A tryptophan on a helix, next to a strand whose backbone offers hydrogen bonds, is the landmark of this site. The target is the archaeal DNA-directed RNA polymerase subunit Rpo11, and the binder is a 120-residue nanobody. All structures and binding effects here are computed predictions, not measurements.

Target sequence: MQVKLIKESKEEIQLELDNLTIAELLRNALWEDKATTLAVWHREHPTKNPILVLKTNGKNARKVLLATIEKLQKTSSKLMDEFKKAIK

Starting nanobody: EVQLVESGGGVVQPGGSLRLSCAASGFTVSSNPMYWYRQAAGIERELIAAIKPNGIINYVDSVKGRFTISRDNSENTMYLQMNSLRAEDTGLYYCATVEEKYGEIPKWYWGQGTLVTVSS

This is the structural model for those sequences.
Amino acid sequence: MQVKLIKESKEEIQLELDNLTIAELLRNALWEDKATTLAVWHREHPTKNPILVLKTNGKNARKVLLATIEKLQKTSSKLMDEFKKAIK
Amino acid sequence: EVQLVESGGGVVQPGGSLRLSCAASGFTVSSNPMYWYRQAAGIERELIAAIKPNGIINYVDSVKGRFTISRDNSENTMYLQMNSLRAEDTGLYYCATVEEKYGEIPKWYWGQGTLVTVSS
């Protein structure tokens, strides 16, 4: 998976992702952060990569994005553990 | 068609209170993020408060503790209760929302604004 930084300022980040499922996962999870004021993605054309847009207030947008990615890593690990329990 | 109509602006003394309303049509206030922005003369619009579909609220530091954003889903209306008003709160107050259409550039909708003047 490849990630391209399109724009970054203190309270805004725009990111091109080559995976639509990950873009939607990030968008949904980003809304859970208290500092997020906008999290959306869009594509210029269905054959183009999605661009994820994050705007924040009160926290640096880069920090909000990294914190959300860390939360998703923990959720994935927990899913693995719970699945192992379920199949025993 | 999405429409936003602000009301409740007026002239108030420092320390006073006003309650702004944003009546929405063409979408549901509880399903979209809703925003209050303000614009002082000669300055770009600045975000002051947001309420998300999940109920999480965000305020900029300059209004924390003085302003309260809320919504009434049965009236499809968002409110901004402004207490302890200061001269620097003077400006044109806009409500806004953003429409997310799957895969498309998000479209912003703005009201026409309601004027708040804080002066003695």
């Amino acid at each position: 998976m490849q990630v391209k930084l399109i724009k970054e300022s203190k309270e805004e980040i725009q990111l091109e992702l080559d995976n639509l499922t990950i873009a939607e996962l990030l968008r949904n999870a980003l809304w859970e952060d208290k500092a997020t004021t906008l999290a959306v993605w869009h594509r210029e054309h269905p054959t183009k990569n999605p661009i994820l847009v994050l705007k924040t207030n009160g926290k640096n947008a880069r920090k909000v994005l990294l914190a959300t990615i860390e939360k998703l890593q923990k959720t994935s690990s927990k899913l693995m553990d719970e699945f192992k329990k379920a199949i025993k | 068609e999405v429409q936003l109509v602000e009301s409740g602006g007026g002239v108030v003394q420092p320390g006073g209170s006003l309650r702004l309303s944003c009546a929405a049509s063409g979408f549901t206030v509880s399903s979209n993020p809703m925003y209050w922005y303000r614009q002082a003369a000669g300055i770009e619009r600045e975000l002051i408060a947001a309420i998300k579909p999940n109920g999480i609220i965000n305020y900029v530091d300059s209004v924390k503790g003085r302003f309260t954003i809320s919504r009434d889903n049965s009236e499809n209306t968002m409110y901004l209760q402004m207490n302890s008003l200061r001269a620097e709160d003077t400006g044109l107050y806009y409500c806004a929302t953003v429409e997310e259409k799957y895969g498309e550039i998000p479209k912003w909708y703005w009201g026409q604004g309601t004027l708040v003047t804080v002066s003695s």

Numbering runs sequentially along each chain and follows no antibody scheme. Every edit is to the binder, and each mutant is built on the incumbent, the best design so far.

Mutant 1 is K52->N + I56->L, both in CDR2. K52 lies against target W31 and hydrogen-bonds to the backbone of target W31, D33 and T36, while I56 rests on target E32 and K34. Benchmarked against the starting design, the mutant ranks higher for predicted binding and becomes the incumbent. N52 retains only the packing and hydrogen bond with target W31, L56 keeps the isoleucine's partners, and binder N54 gains a bond to the target W31 backbone. A shorter side chain at 52 may let the loop settle around the tryptophan, though neither edit is tested alone.

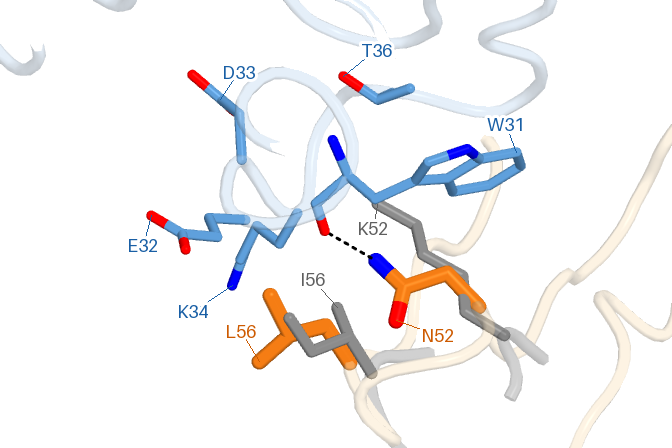
K52->N + I56->L by target W31, E32, D33, K34 and T36, with old side chains gray, new ones orange and target residues blue. In every panel, a dashed line is a polar contact in that particular model; the text counts only contacts that most of the models share.

Mutant 2 is N58->Y + G103->A. In CDR2, N58 hydrogen-bonds to the backbone of target K34 and to both backbone and side chain of target N57. In CDR3, G103 pairs backbone to backbone with target R43. The edits yield a binder predicted to grip the target far less firmly than the incumbent, and no reliable bound arrangement emerges. Tyrosine may be too large for the asparagine's network, or alanine may restrict a bend that glycine allows.

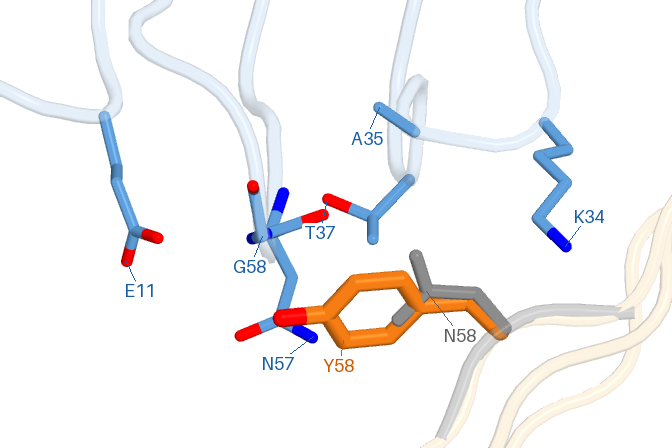
N58->Y, overlaid on the earlier pose, near target K34, A35, T37 and N57.

Mutant 3 is Y35->I, in CDR1. Y35 leans on target T37 and hydrogen-bonds to its backbone. With this edit, affinity is expected to fall sharply, so the tyrosine stays. The mutant cannot be placed on the target with confidence. Isoleucine is shorter and has no hydroxyl, so it probably gives up both the bond and the ring's packing.

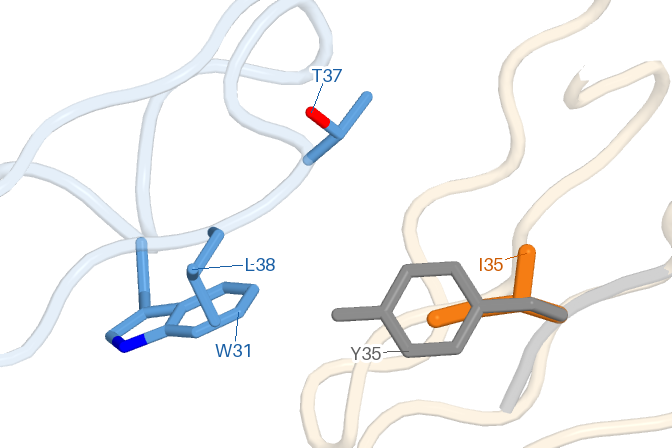
Y35->I, overlaid on the earlier pose, near target W31, T37 and L38.

Mutant 4 is L56->V + E100->D + G103->Q. L56 touches target E32 and K34, and G103 bonds to the target R43 backbone. E100, in CDR3, forms a salt bridge with target R27 and lies against target V40. In this mutant the modelled interaction is greatly weakened, leaving no dependable contacts to read. Glutamine may disturb a loop shape that needs glycine, but the three edits cannot be separated.

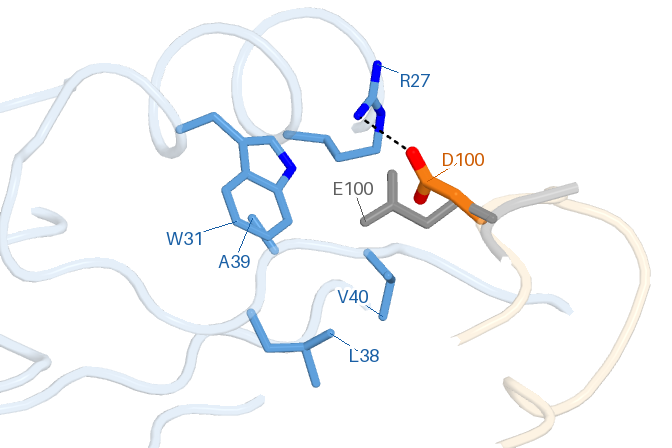
E100->D among target R27, W31, L38, A39 and V40.

Mutant 5 is P33->M + E100->L. P33, in CDR1, sits against target W31, and E100 meets target R27 and V40. Against the incumbent, the mutant ranks far lower for predicted binding, and its placement is uncertain. Proline offers a compact, rigid surface to an aromatic ring, and an acid complements a nearby arginine, so either loss could matter.

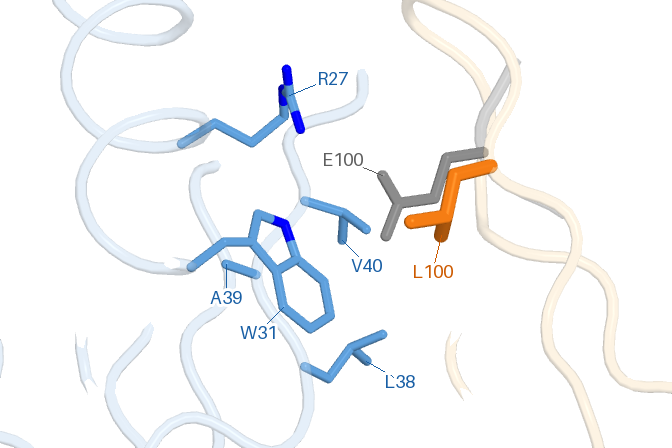
E100->L with target R27, V40 and their neighbours.

Mutant 6 is P33->W + L56->N + E100->G. The old residues contact, in turn, target W31, target E32 and K34, and target R27 and V40. The combination yields a binder computed to hold the target much more loosely, without a well-defined complex. Added bulk in CDR1, a less hydrophobic CDR2 and a missing acid in CDR3 are all plausible causes.

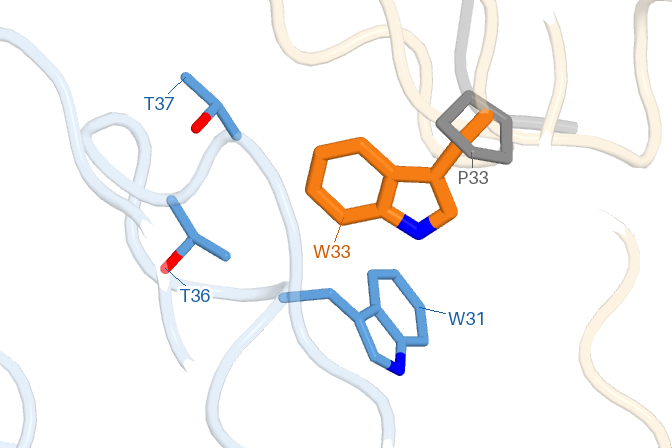
P33->W beside target W31, T36 and T37.

Mutant 7 is P53->G + I105->L. P53, in CDR2, has no consistent contact with the target, while I105, in CDR3, rests on target H42. With these edits, predicted affinity drops steeply, and no trustworthy pose remains. The contacts do not explain so large an effect. Glycine might loosen a loop that proline holds in shape, or leucine's different branching might fit the histidine poorly.

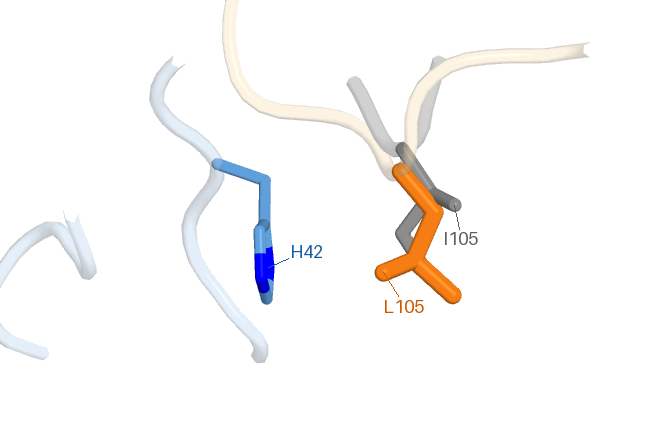
I105->L beside target H42.

Mutant 8 is Y35->V, returning to the tyrosine that touches target T37 and bonds to its backbone. The modelled interaction is severely weakened, and the binder finds no clear seat. Valine and isoleucine now agree as single edits, which suggests that a small branched hydrocarbon cannot replace tyrosine's reach and hydroxyl.

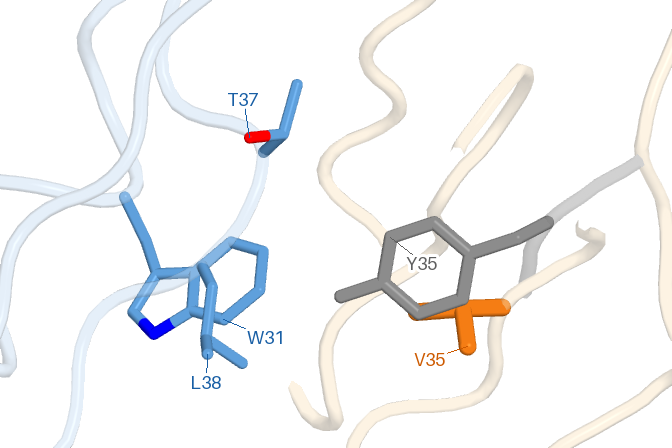
Y35->V near target W31, T37 and L38.

Mutant 9 is L56->I + E100->L. L56 lies on target E32 and K34, and E100 pairs with target R27 while touching target V40. Set against the incumbent, the mutant ranks far lower for computed binding, with no convincing bound geometry. Isoleucine at 56 already forms an interface in the starting design, so suspicion falls mainly on leucine at 100, although that edit is not isolated.

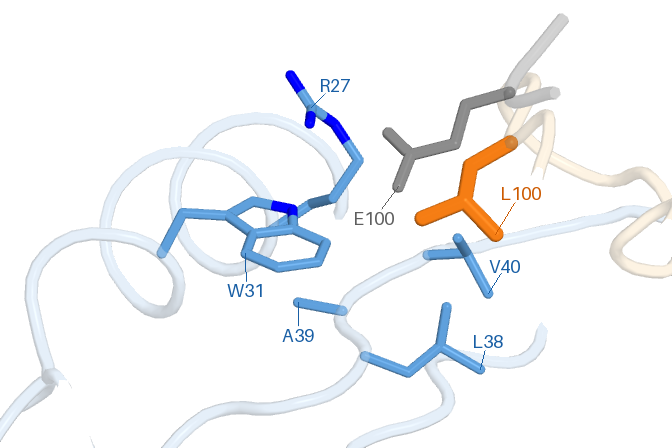
E100->L, overlaid on the earlier pose, near target R27, W31 and V40.

Mutant 10 is N52->D. N52 touches target W31 and hydrogen-bonds to its backbone. The edit yields a binder predicted to grip far less firmly, and its contacts cannot be assigned. Aspartate is nearly the same size as asparagine, which points to chemistry as the cause. It cannot donate a hydrogen bond, and it would put a negative charge near backbone carbonyls and the acidic target D33.

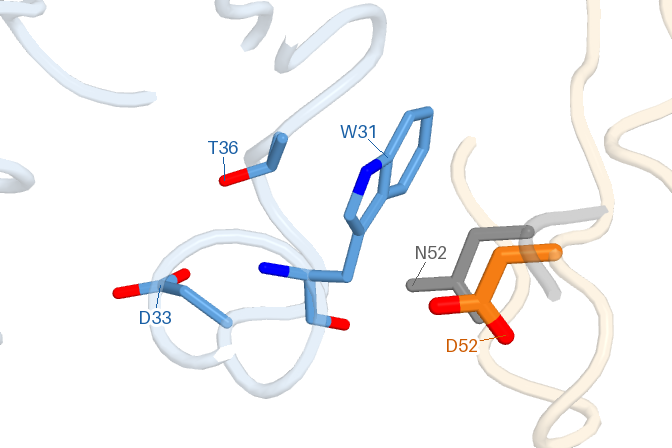
N52->D, overlaid on the earlier pose, near target W31, D33 and T36.

Mutant 11 is Y35->R + E100->D. Y35 bonds to the target T37 backbone, and E100 contacts target R27 and V40. With this pair, affinity is expected to decrease greatly, and the model settles on no firm arrangement. Replacing Y35 alone is costly in mutants 3 and 8, so its loss could account for this result, which says little about the aspartate.

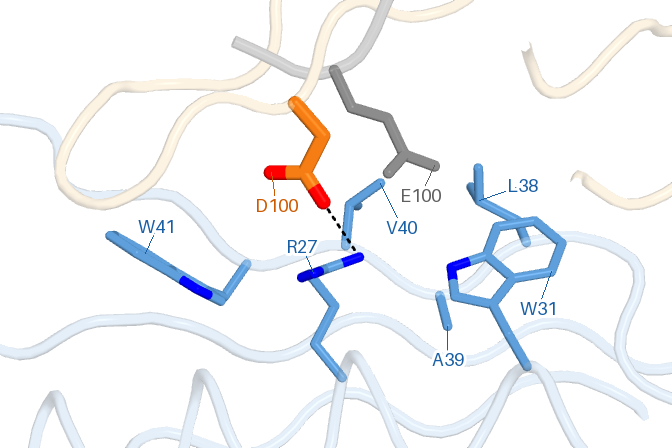
E100->D near target R27, V40 and W41.

Mutant 12 is N58->G. N58 nestles against target N57 and hydrogen-bonds to it and to the target K34 backbone. The predicted interaction is greatly weakened, and mutant 1 remains the incumbent. No reliable complex is available to inspect, but glycine has no side chain to make those bonds and may also loosen the backbone. This single edit shows that the prediction depends on position 58 in its own right.

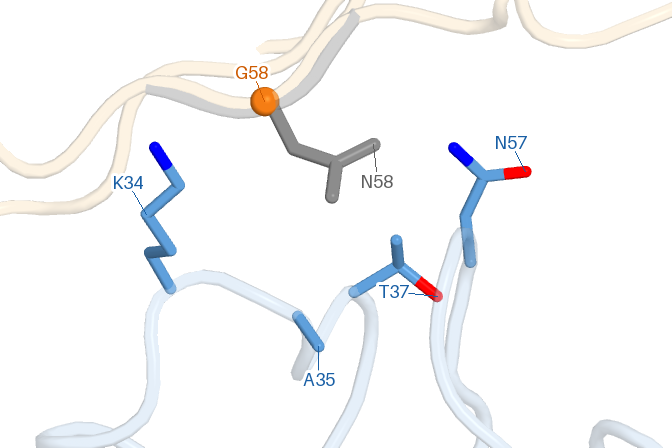
N58->G, overlaid on the earlier pose, near target K34, A35, T37 and N57.

Mutant 13 is P106->Y, in CDR3, where the proline rests on V40 of the target strand. Benchmarked against the incumbent, the mutant ranks higher for predicted binding and takes its place. Y106 covers both V40 and H42 of the target. Elsewhere in the loop, binder E104 takes over the backbone bond to target R43 from binder G103 and adds a salt bridge to that arginine, while binder Y102 loses contact with target W41. The gain may come from the broader aromatic surface, the new charge pair, or both.

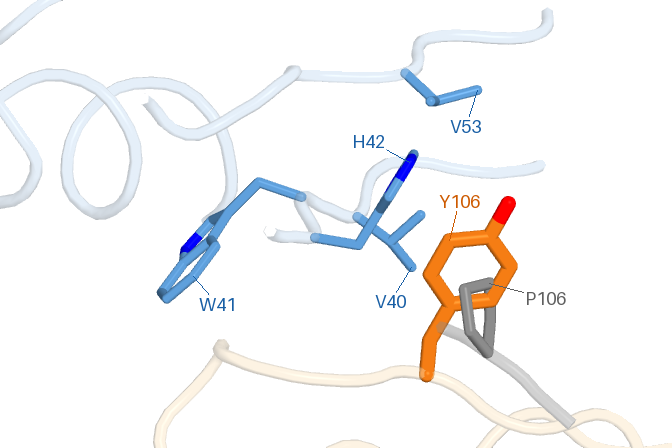
P106->Y near target V40, W41, H42 and V53.

Mutant 14 is N52->S + E100->D + Y106->P. N52 touches and bonds to target W31, E100 engages target R27 and V40, and Y106 spans target V40 and H42. These edits yield a binder predicted to grip more firmly than the incumbent, and all three are carried forward, including the return to proline.

S52 still touches target W31 but makes no hydrogen bond, and D100 keeps target V40 but lacks the salt bridge. P106 now reaches both V40 and H42 of the target, and binder P53 joins the packing on target W31. Binder Y102 and G103 recover their contacts with target W41 and R43, respectively, as binder E104 lets go. The smaller side chains at 52 and 100 may allow a closer fit that outweighs the lost polar contacts, though no single edit can claim the gain.

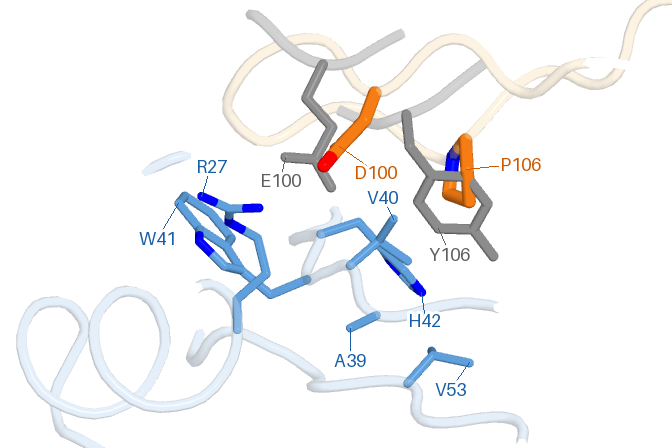
E100->D + Y106->P near target R27, V40, W41 and H42.

Mutant 15 is S52->W + P53->Y + I105->Q. S52 and P53 both lie against target W31, and I105 lies against target H42. With these edits, computed affinity falls far below the incumbent's, and the binding mode is unresolved. Two large rings may crowd the target tryptophan, and glutamine may be a poorer packing partner for the histidine.

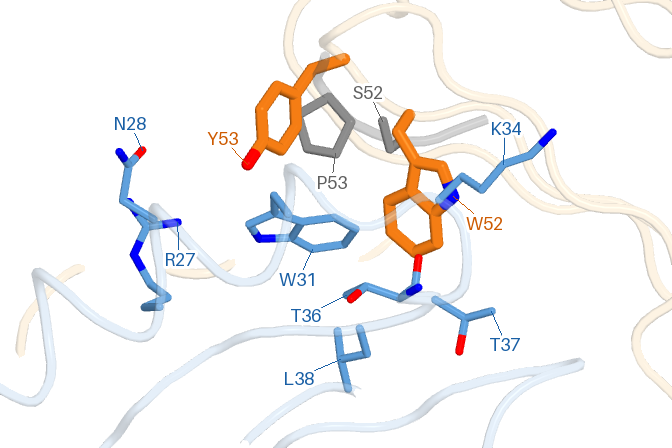
S52->W + P53->Y, overlaid on the earlier pose, near target N28, W31, K34 and T36.

Mutant 16 is S52->M + D100->M + G103->K. S52 touches target W31, D100 touches target V40, and G103 bonds to the target R43 backbone. The modelled interaction is much weakened, with no credible pose. Removing an acid and adding a lysine probably suits a surface bearing target R27 and R43 poorly, and methionine may be too long at 52. Any of the three could dominate.

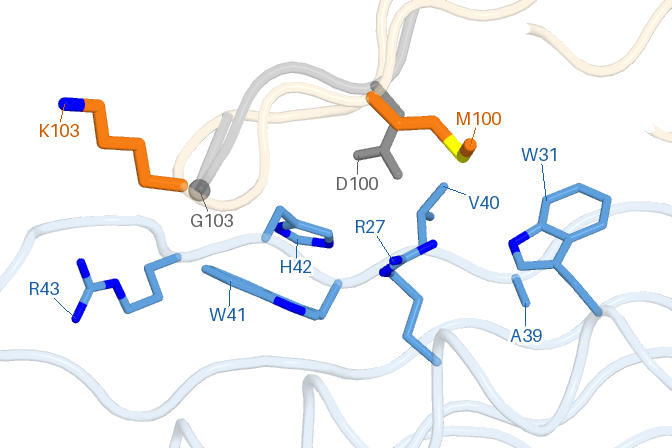
D100->M + G103->K near target R27, V40, W41, H42 and R43.

Mutant 17 is P53->S + N54->D + L56->S, all in CDR2. P53 rests on target W31, N54 bonds to that residue's backbone, and L56 covers target E32 and K34. Compared with the incumbent, the mutant ranks far lower for predicted binding and cannot be positioned with any certainty. The serines offer less nonpolar surface, and aspartate replaces a hydrogen-bond donor with a charge near the acidic target E32 and D33. The latter may repeat the problem of mutant 10, but the effects are entangled.

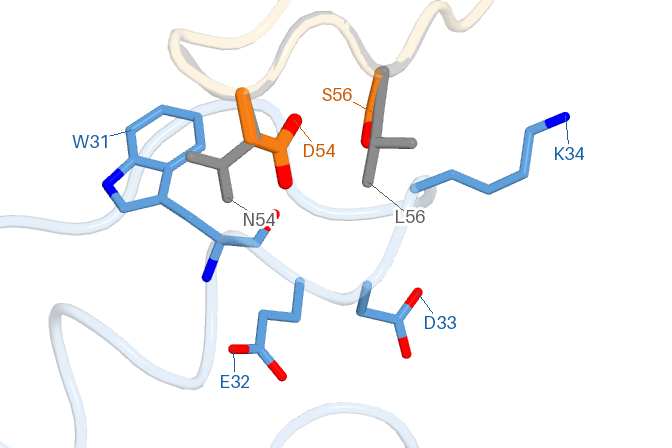
L56->S + N54->D, overlaid on the earlier pose, near target W31, E32, D33 and K34.

The best design overall is mutant 14, which differs from the start by K52->S + I56->L + E100->D. It ranks far above the starting nanobody for predicted binding, and its modelled interface is moderately confident.

Final nanobody: EVQLVESGGGVVQPGGSLRLSCAASGFTVSSNPMYWYRQAAGIERELIAAISPNGLINYVDSVKGRFTISRDNSENTMYLQMNSLRAEDTGLYYCATVEDKYGEIPKWYWGQGTLVTVSS

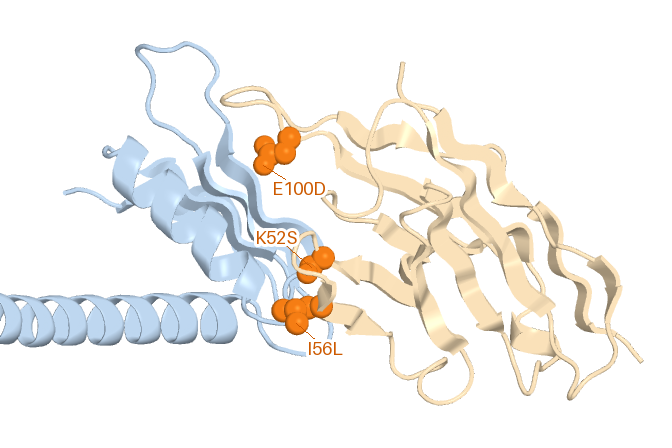
The whole final complex, with the target pale blue, the binder pale orange and the side chains that differ from the start as orange spheres.

The predictions favor a binder that surrounds target W31 with compact side chains: prolines at 33 and 53, a small neutral residue such as serine at 52, and asparagine at 54 to bond to the target backbone. Beside them, binder L56 covers target E32 and K34. The clearest single-edit evidence supports binder Y35, which reaches the backbone of target T37, and binder N58, which bonds to target K34 and N57. Binder L47, Y59, V98 and W108 add contacts with target T37, N57 and L38, but are never varied.

Along the target strand, the favored CDR3 has an acid at 100, where aspartate serves even without a salt bridge. It places Y102 on target W41, I105 on target H42, and glycine at 103 against the target R43 backbone. Position 106 accepts proline or tyrosine over target V40 and H42.

The predictions argue directly against small branched residues at binder position 35, aspartate at 52 and glycine at 58. They also disfavor bulky residues around target W31, a nonacidic residue at binder position 100 and replacements for binder P53 or G103, but these warnings are less certain because they rest on mutants with several edits.